# Fitting a nanobody to a Bacillota cytoplasmic protein

The surface this nanobody covers is a patch of strands and loops, with leucines and aromatic rings set among charged, mostly acidic side chains. It belongs to a cytoplasmic protein from Bacillota, and the sequence here may be one domain of it.

Target: MKIRDLLPIGSIVRLKDGEKRLMINGIMQSDASGDGKEYNYLGILYPEGHIGDQFQYLFNHEDIKEIVFRGYEDIERTEFLDKLTKLYEQ

Starting nanobody: DVQLQASGGGSVQAGGSLRLSCVASQNDVFDYNVGWYRQVPGSQRERVALIKLVRKYYAGSVEGRFTISRDNAKNSIYLQMNNLKPEDSAVYYCRAEKLGEYWGQGTQVTVSS

Co-folded model of the target and the binder:
Amino acid sequence: MKIRDLLPIGSIVRLKDGEKRLMINGIMQSDASGDGKEYNYLGILYPEGHIGDQFQYLFNHEDIKEIVFRGYEDIERTEFLDKLTKLYEQ
Amino acid sequence: DVQLQASGGGSVQAGGSLRLSCVASQNDVFDYNVGWYRQVPGSQRERVALIKLVRKYYAGSVEGRFTISRDNAKNSIYLQMNNLKPEDSAVYYCRAEKLGEYWGQGTQVTVSS
Repeated sequence: MKIRDLLPIGSIVRLKDGEKRLMINGIMQSDASGDGKEYNYLGILYPEGHIGDQFQYLFNHEDIKEIVFRGYEDIERTEFLDKLTKLYEQ
Repeated sequence: DVQLQASGGGSVQAGGSLRLSCVASQNDVFDYNVGWYRQVPGSQRERVALIKLVRKYYAGSVEGRFTISRDNAKNSIYLQMNNLKPEDSAVYYCRAEKLGEYWGQGTQVTVSS
């Protein structure tokens, strides 16, 4: 999954094997207290929002079964993703 | 008032299997974070298995032997316990976390050598 192809923050999704919707509020996040692996997305519960650290969920793009709403995109986001892409490419 | 009812415990020989069930009194209680915990008298309650929304986690001591599952149509979660060992003997509690915290009353599992 290329970084430029990630969903924007604010996107609302449903995961495979789940019914609850999540809002994406982070990208390229590490599971520092778990398996130490990096994930494409960090999500919070929709519509509740941030209600505690235990309700933050790490997942990858392939875990998504439905994109309910695609978040806001503009040139500032494009420039940020370009910068992030360069960091991952060294 | 949400109630969780755990069942399926009992006595079994080492190497045997048991399947624990936990039924919620209301719909949608198991939608978020659900798990099974166990406790031996005099010790702290330990997490055995967790479904965090959709992702499953297991304690190292039970990985490969225990399987947590969820059936939302039956308002139930389960713990399939295979290849049981005497150290698995404990009271097993189901837990649900949805804005609040809900615990079952527990079901005793006793594994004889």

All structures here are computed, and every effect on binding is a model's judgment of the interface, not a measurement. Each trial alters the parent, meaning the best design so far, and is compared with it. Residues are numbered sequentially along each chain, not by an antibody scheme, and CDR1 to CDR3 are the nanobody's binding loops.

## The CDR1 and CDR2 side

Trial 1: what does L53G do in CDR2?

Prediction: it comes out ahead and becomes the parent. The binder's Leu53 rests against target Leu22 and Tyr57, whereas glycine only grazes that tyrosine. Removing bulk may let the loop settle, since binder Lys52 gains a hydrogen bond to the target's Asp53 backbone and binder Val54 reaches target Phe59.

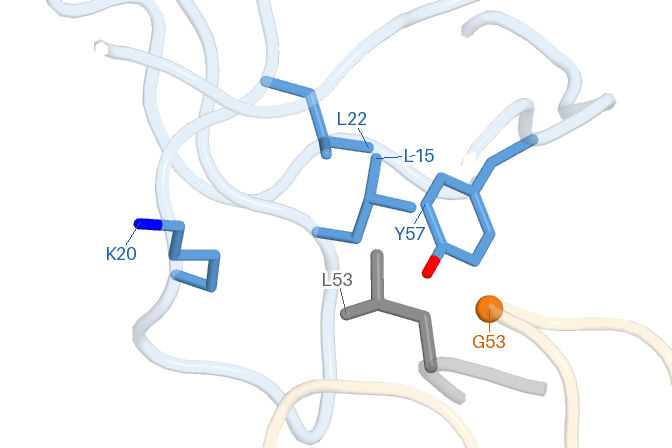
L53G, with the old side chain in gray, the new residue in orange and target Leu15, Lys20, Leu22 and Tyr57 in blue. Only one of the repeated predictions is pictured each time, with dashes for its possible hydrogen bonds; the discussion ignores those that don't recur across predictions.

Trial 2: how does D31G+V34M fare in CDR1?

Prediction: tighter binding is expected, and both changes carry forward. Binder position 31 loses most of its contact with target Lys20, while position 34 has no lasting contact before or after. The binder's Tyr32 lets go of Lys20, and its Asp28 gains hydrogen bonds to the backbone of target Glu19 and Lys20. Glycine's flexibility may permit this rearrangement, but neither change is tested alone.

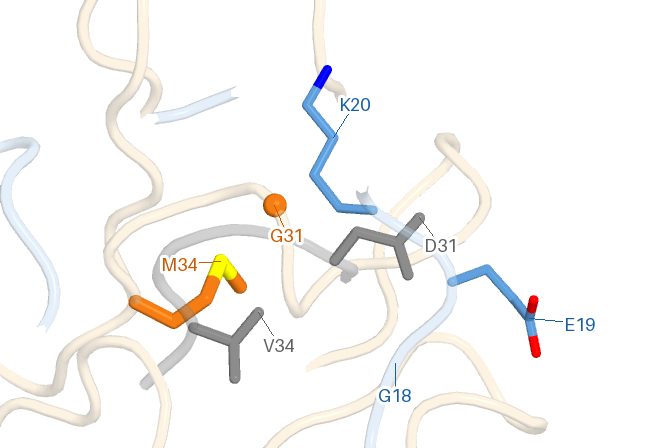
D31G+V34M, shown with target Gly18, Glu19 and Lys20.

Trial 3: what about F30W+Y57L?

Prediction: the pair falls far behind. The binder's Phe30 lies against target Leu15, Asp17 and Gly18, and tryptophan extends this to Lys20 and Leu22, adding a hydrogen bond to Asp17. Leucine at binder position 57 loses a faint contact with target Asp31. Binder Asp28 also loses its bonds to the target backbone, which may outweigh the gains.

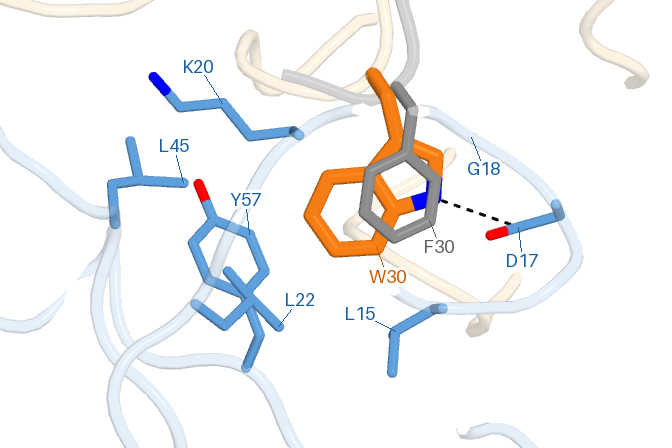
F30W among target Leu15, Asp17, Gly18, Lys20 and Leu22.

Trial 4: what happens with D28N?

Prediction: binding is modelled as much weaker. The binder's Asp28 hydrogen-bonds to the backbone of target Glu19 and Lys20, but with asparagine the nanobody cannot be placed reliably. The two side chains are similar in size, so the carboxylate, a strong acceptor for backbone NH groups, probably matters.

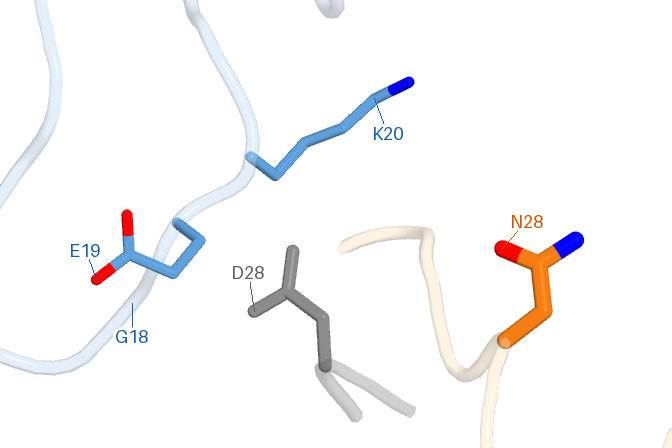
D28N laid onto the parent's pose, beside target Gly18, Glu19 and Lys20.

Trial 5: how does N33D compare?

Prediction: it lands far behind, with no dependable pose. In the parent, binder Asn33 touches target Phe55 and hydrogen-bonds to the target's Gln54 backbone and Tyr57. Aspartate lacks the amide's hydrogen bond donor and brings charge to an acidic surface, either of which could explain the loss.

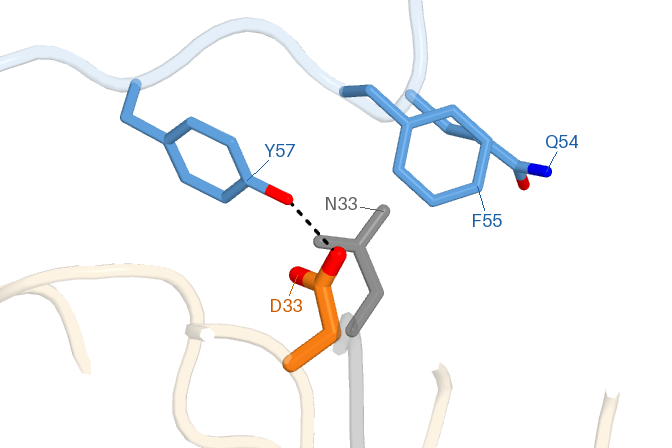
N33D with target Gln54, Phe55 and Tyr57.

Trial 6: what comes of F30L+V54L?

Prediction: much weaker binding is expected, and the binder's placement becomes uncertain. The parent's Phe30 covers target Leu15, Asp17 and Gly18, and its Val54 meets target Phe59 and Asp63. Both positions stay hydrophobic, suggesting that shape matters at one or both.

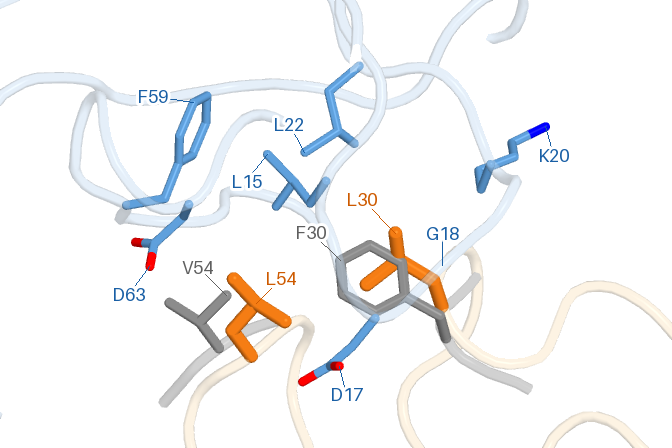
F30L+V54L with target Leu15, Asp17, Gly18, Phe59 and Asp63.

## CDR3 and the target's Lys20, Leu45 and Glu48

Trial 7: where does G31L+K98G land?

Prediction: far behind the parent, without a trustworthy pose. The binder's Lys98 lies on target Leu45 and forms a salt bridge with Glu48, despite the target's like-charged Lys20 nearby. Glycine removes that side chain, while leucine adds bulk where binder Gly31 just brushes Lys20 and Leu45. Either could be responsible.

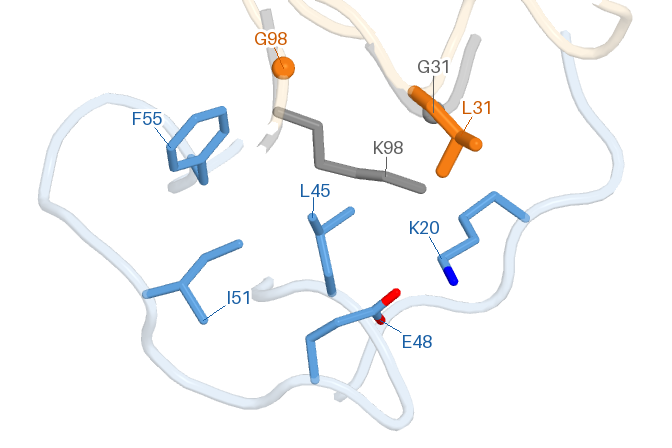
G31L+K98G with target Lys20, Leu45, Glu48, Ile51 and Phe55.

Trial 8: what does the charge reversal K98E do?

Prediction: it comes out behind. Glutamate contacts target Lys20 but gives up Leu45 and the bridge to Glu48, which plausibly repels it. CDR1 shifts too, with binder Tyr32 bonding to the target backbone as binder Asp28 releases it.

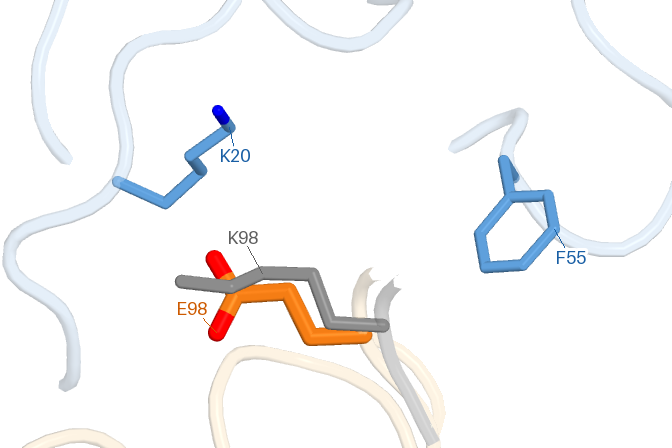
K98E near target Lys20 and Phe55, with the parent laid onto the new pose.

Trial 9: how about F30H+K98N?

Prediction: computed binding is far weaker, and no clear pose emerges. Histidine makes the binder's ring beside target Leu15 more polar, and asparagine cannot reproduce lysine's salt bridge to target Glu48. Their separate costs are unknown.

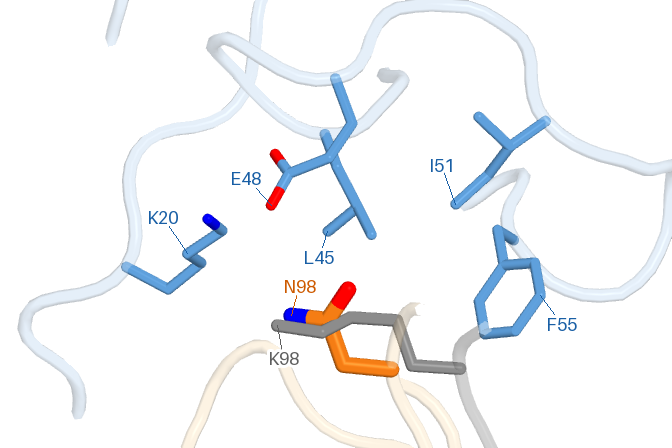
K98N with target Lys20, Leu45, Glu48, Ile51 and Phe55.

Trial 10: what follows from V54I+K98R?

Prediction: the pair comes out ahead and becomes the parent. Binder Ile54 keeps valine's contacts with target Phe59 and Asp63. Binder Arg98 stays on target Leu45 and near Lys20, though without the Glu48 salt bridge. Elsewhere, the binder's Tyr57 settles against target Asp31 and Gly34. Slightly larger side chains may fit better, but the contacts do not reveal which change helps.

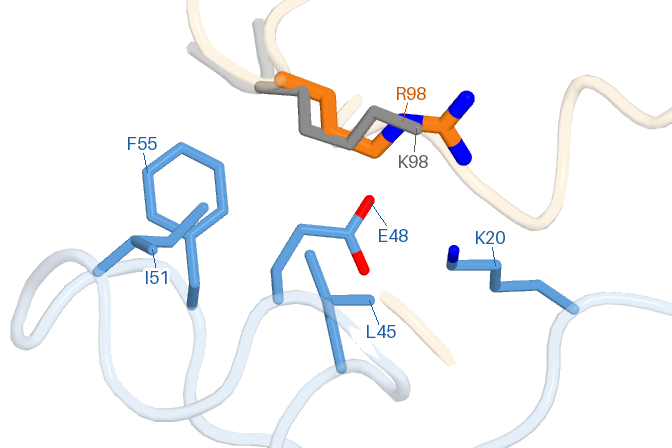
K98R with target Lys20, Leu45, Glu48, Ile51 and Phe55.

Trial 11: what is the effect of R98Y?

Prediction: it drops far behind. Tyrosine keeps arginine's contact with target Leu45 and adds a hydrogen bond to target Glu48, so local contacts do not explain the result. The cost may lie in the lost positive charge or farther away, where binder Tyr57 leaves target Asp31 and Gly34, and the binder's framework Arg70 loses its salt bridge to target Asp17.

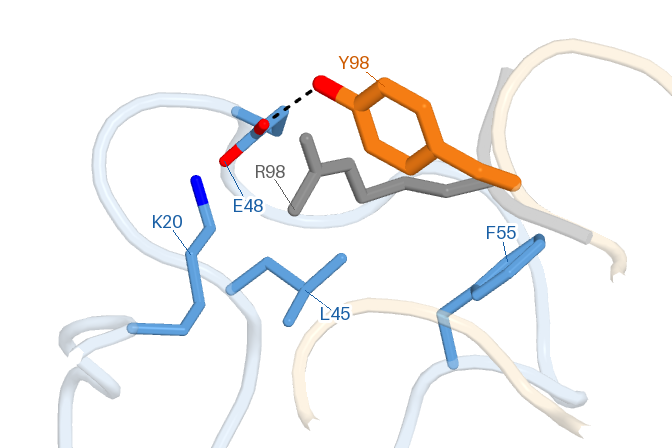
R98Y beside target Lys20, Leu45, Glu48 and Phe55.

## Across the binding loops

Trial 12: how does D28N+R98L fare?

Prediction: much weaker binding is expected. Binder Asn28 only skims target Glu19, without aspartate's backbone bonds, and Leu98 keeps just a trace of arginine's contact with target Leu45. Binder Phe30 also leaves its patch. This echoes D28N alone, though leucine may contribute.

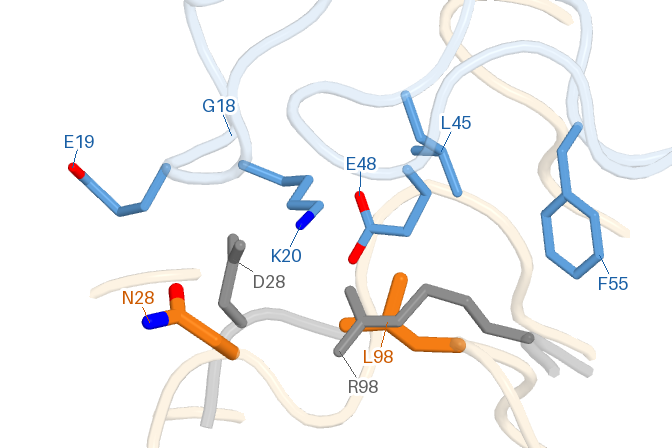
D28N+R98L with target Glu19, Lys20, Leu45, Glu48 and Phe55.

Trial 13: what about G53I+R98V?

Prediction: this variant trails by a wide margin. Where glycine hardly meets the target, Ile53 presses on target Leu15, Leu22 and Tyr57. Binder Val98 loses target Leu45, and binder Asp28 loses its backbone bonds. As in trial 1, bulk at position 53 may hinder seating, but here the changes cannot be separated.

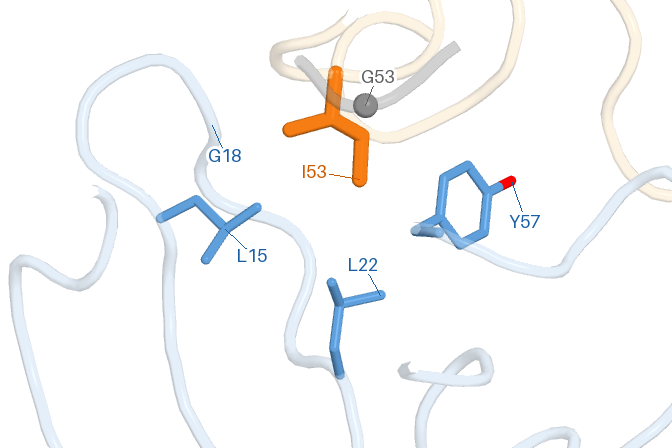
G53I among target Leu15, Gly18, Leu22 and Tyr57.

Trial 14: what does G31N+N33K do?

Prediction: it falls far behind, and the pose is unresolved. Asparagine may restrict the loop where binder Gly31 brushes target Lys20. Lysine is probably too long to reproduce binder Asn33's hydrogen bonds to target Gln54 and Tyr57.

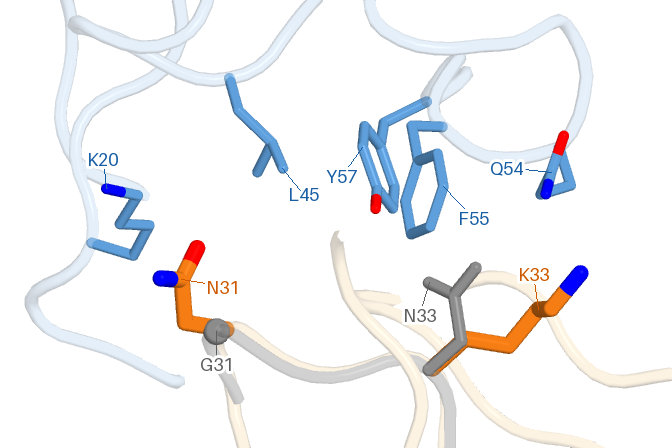
G31N+N33K laid onto the parent's pose, with target Lys20, Leu45, Gln54, Phe55 and Tyr57.

Trial 15: where does R98L+L99Y land?

Prediction: binding is modelled as much weaker. Binder position 98 moves from target Leu45 to Phe55, and position 99 trades target Ile51 for a hydrogen bond to Glu48. That bond apparently cannot offset the lost charge and altered nonpolar contacts.

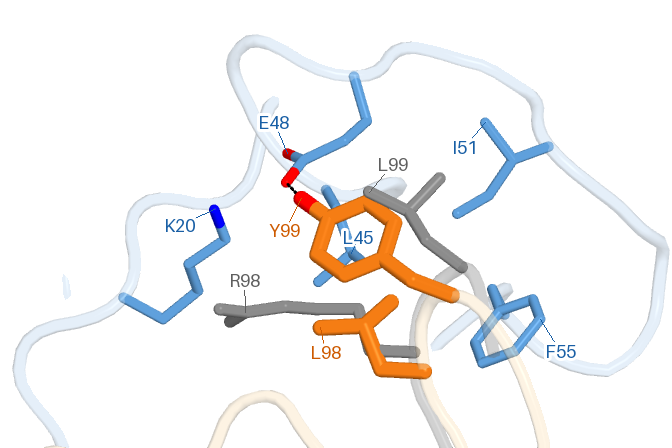
R98L+L99Y with target Lys20, Leu45, Glu48, Ile51 and Phe55.

Trial 16: how does I54V+R98L compare?

Prediction: it comes out far behind, with no reliable placement. The parent's Ile54 meets target Phe59 and Asp63, and its Arg98 meets target Leu45. Earlier parents hold a pose with Val54 and Lys98, so Leu98 is the likelier cause.

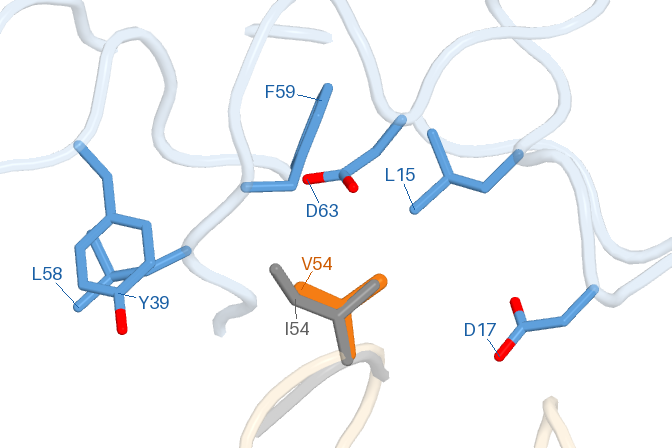
I54V with target Leu15, Tyr39, Leu58, Phe59 and Asp63.

## The whole interface

The best design is that of trial 10, carrying D31G+V34M+L53G+V54I+K98R. It comes out far ahead of the start in the prediction, with a confidently modelled interface.

Final nanobody: DVQLQASGGGSVQAGGSLRLSCVASQNDVFGYNMGWYRQVPGSQRERVALIKGIRKYYAGSVEGRFTISRDNAKNSIYLQMNNLKPEDSAVYYCRAERLGEYWGQGTQVTVSS

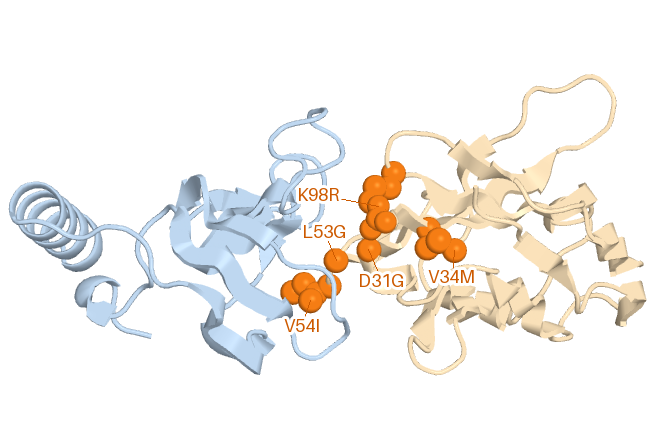
The final complex, with the target in pale blue, the binder in pale orange and side chains that differ from the start as orange spheres.

In the binder's CDR1, the predictions favor aspartate at 28 for the backbone of target Glu19 and Lys20, and asparagine at 33 for target Gln54, Phe55 and Tyr57. Even swapping acid and amide is costly at either site. Phenylalanine at 30, over target Leu15, and glycine at 31 also look preferable, though only paired changes test them.

In CDR2, they favor glycine at 53 and accept valine or isoleucine at 54 against target Phe59. Binder Lys52 bonds to the target backbone, Arg55 bridges to target Asp31 and Asp35, and framework Arg70 bridges to target Asp17, although none of these basic residues is varied.

In CDR3, they favor a long, positive side chain at 98 over target Leu45, with binder Leu99 retained against target Ile51. They argue against acidic or uncharged residues at 98, bulk at 53, and extra contacts that come at the expense of binder Asp28's hydrogen bonds.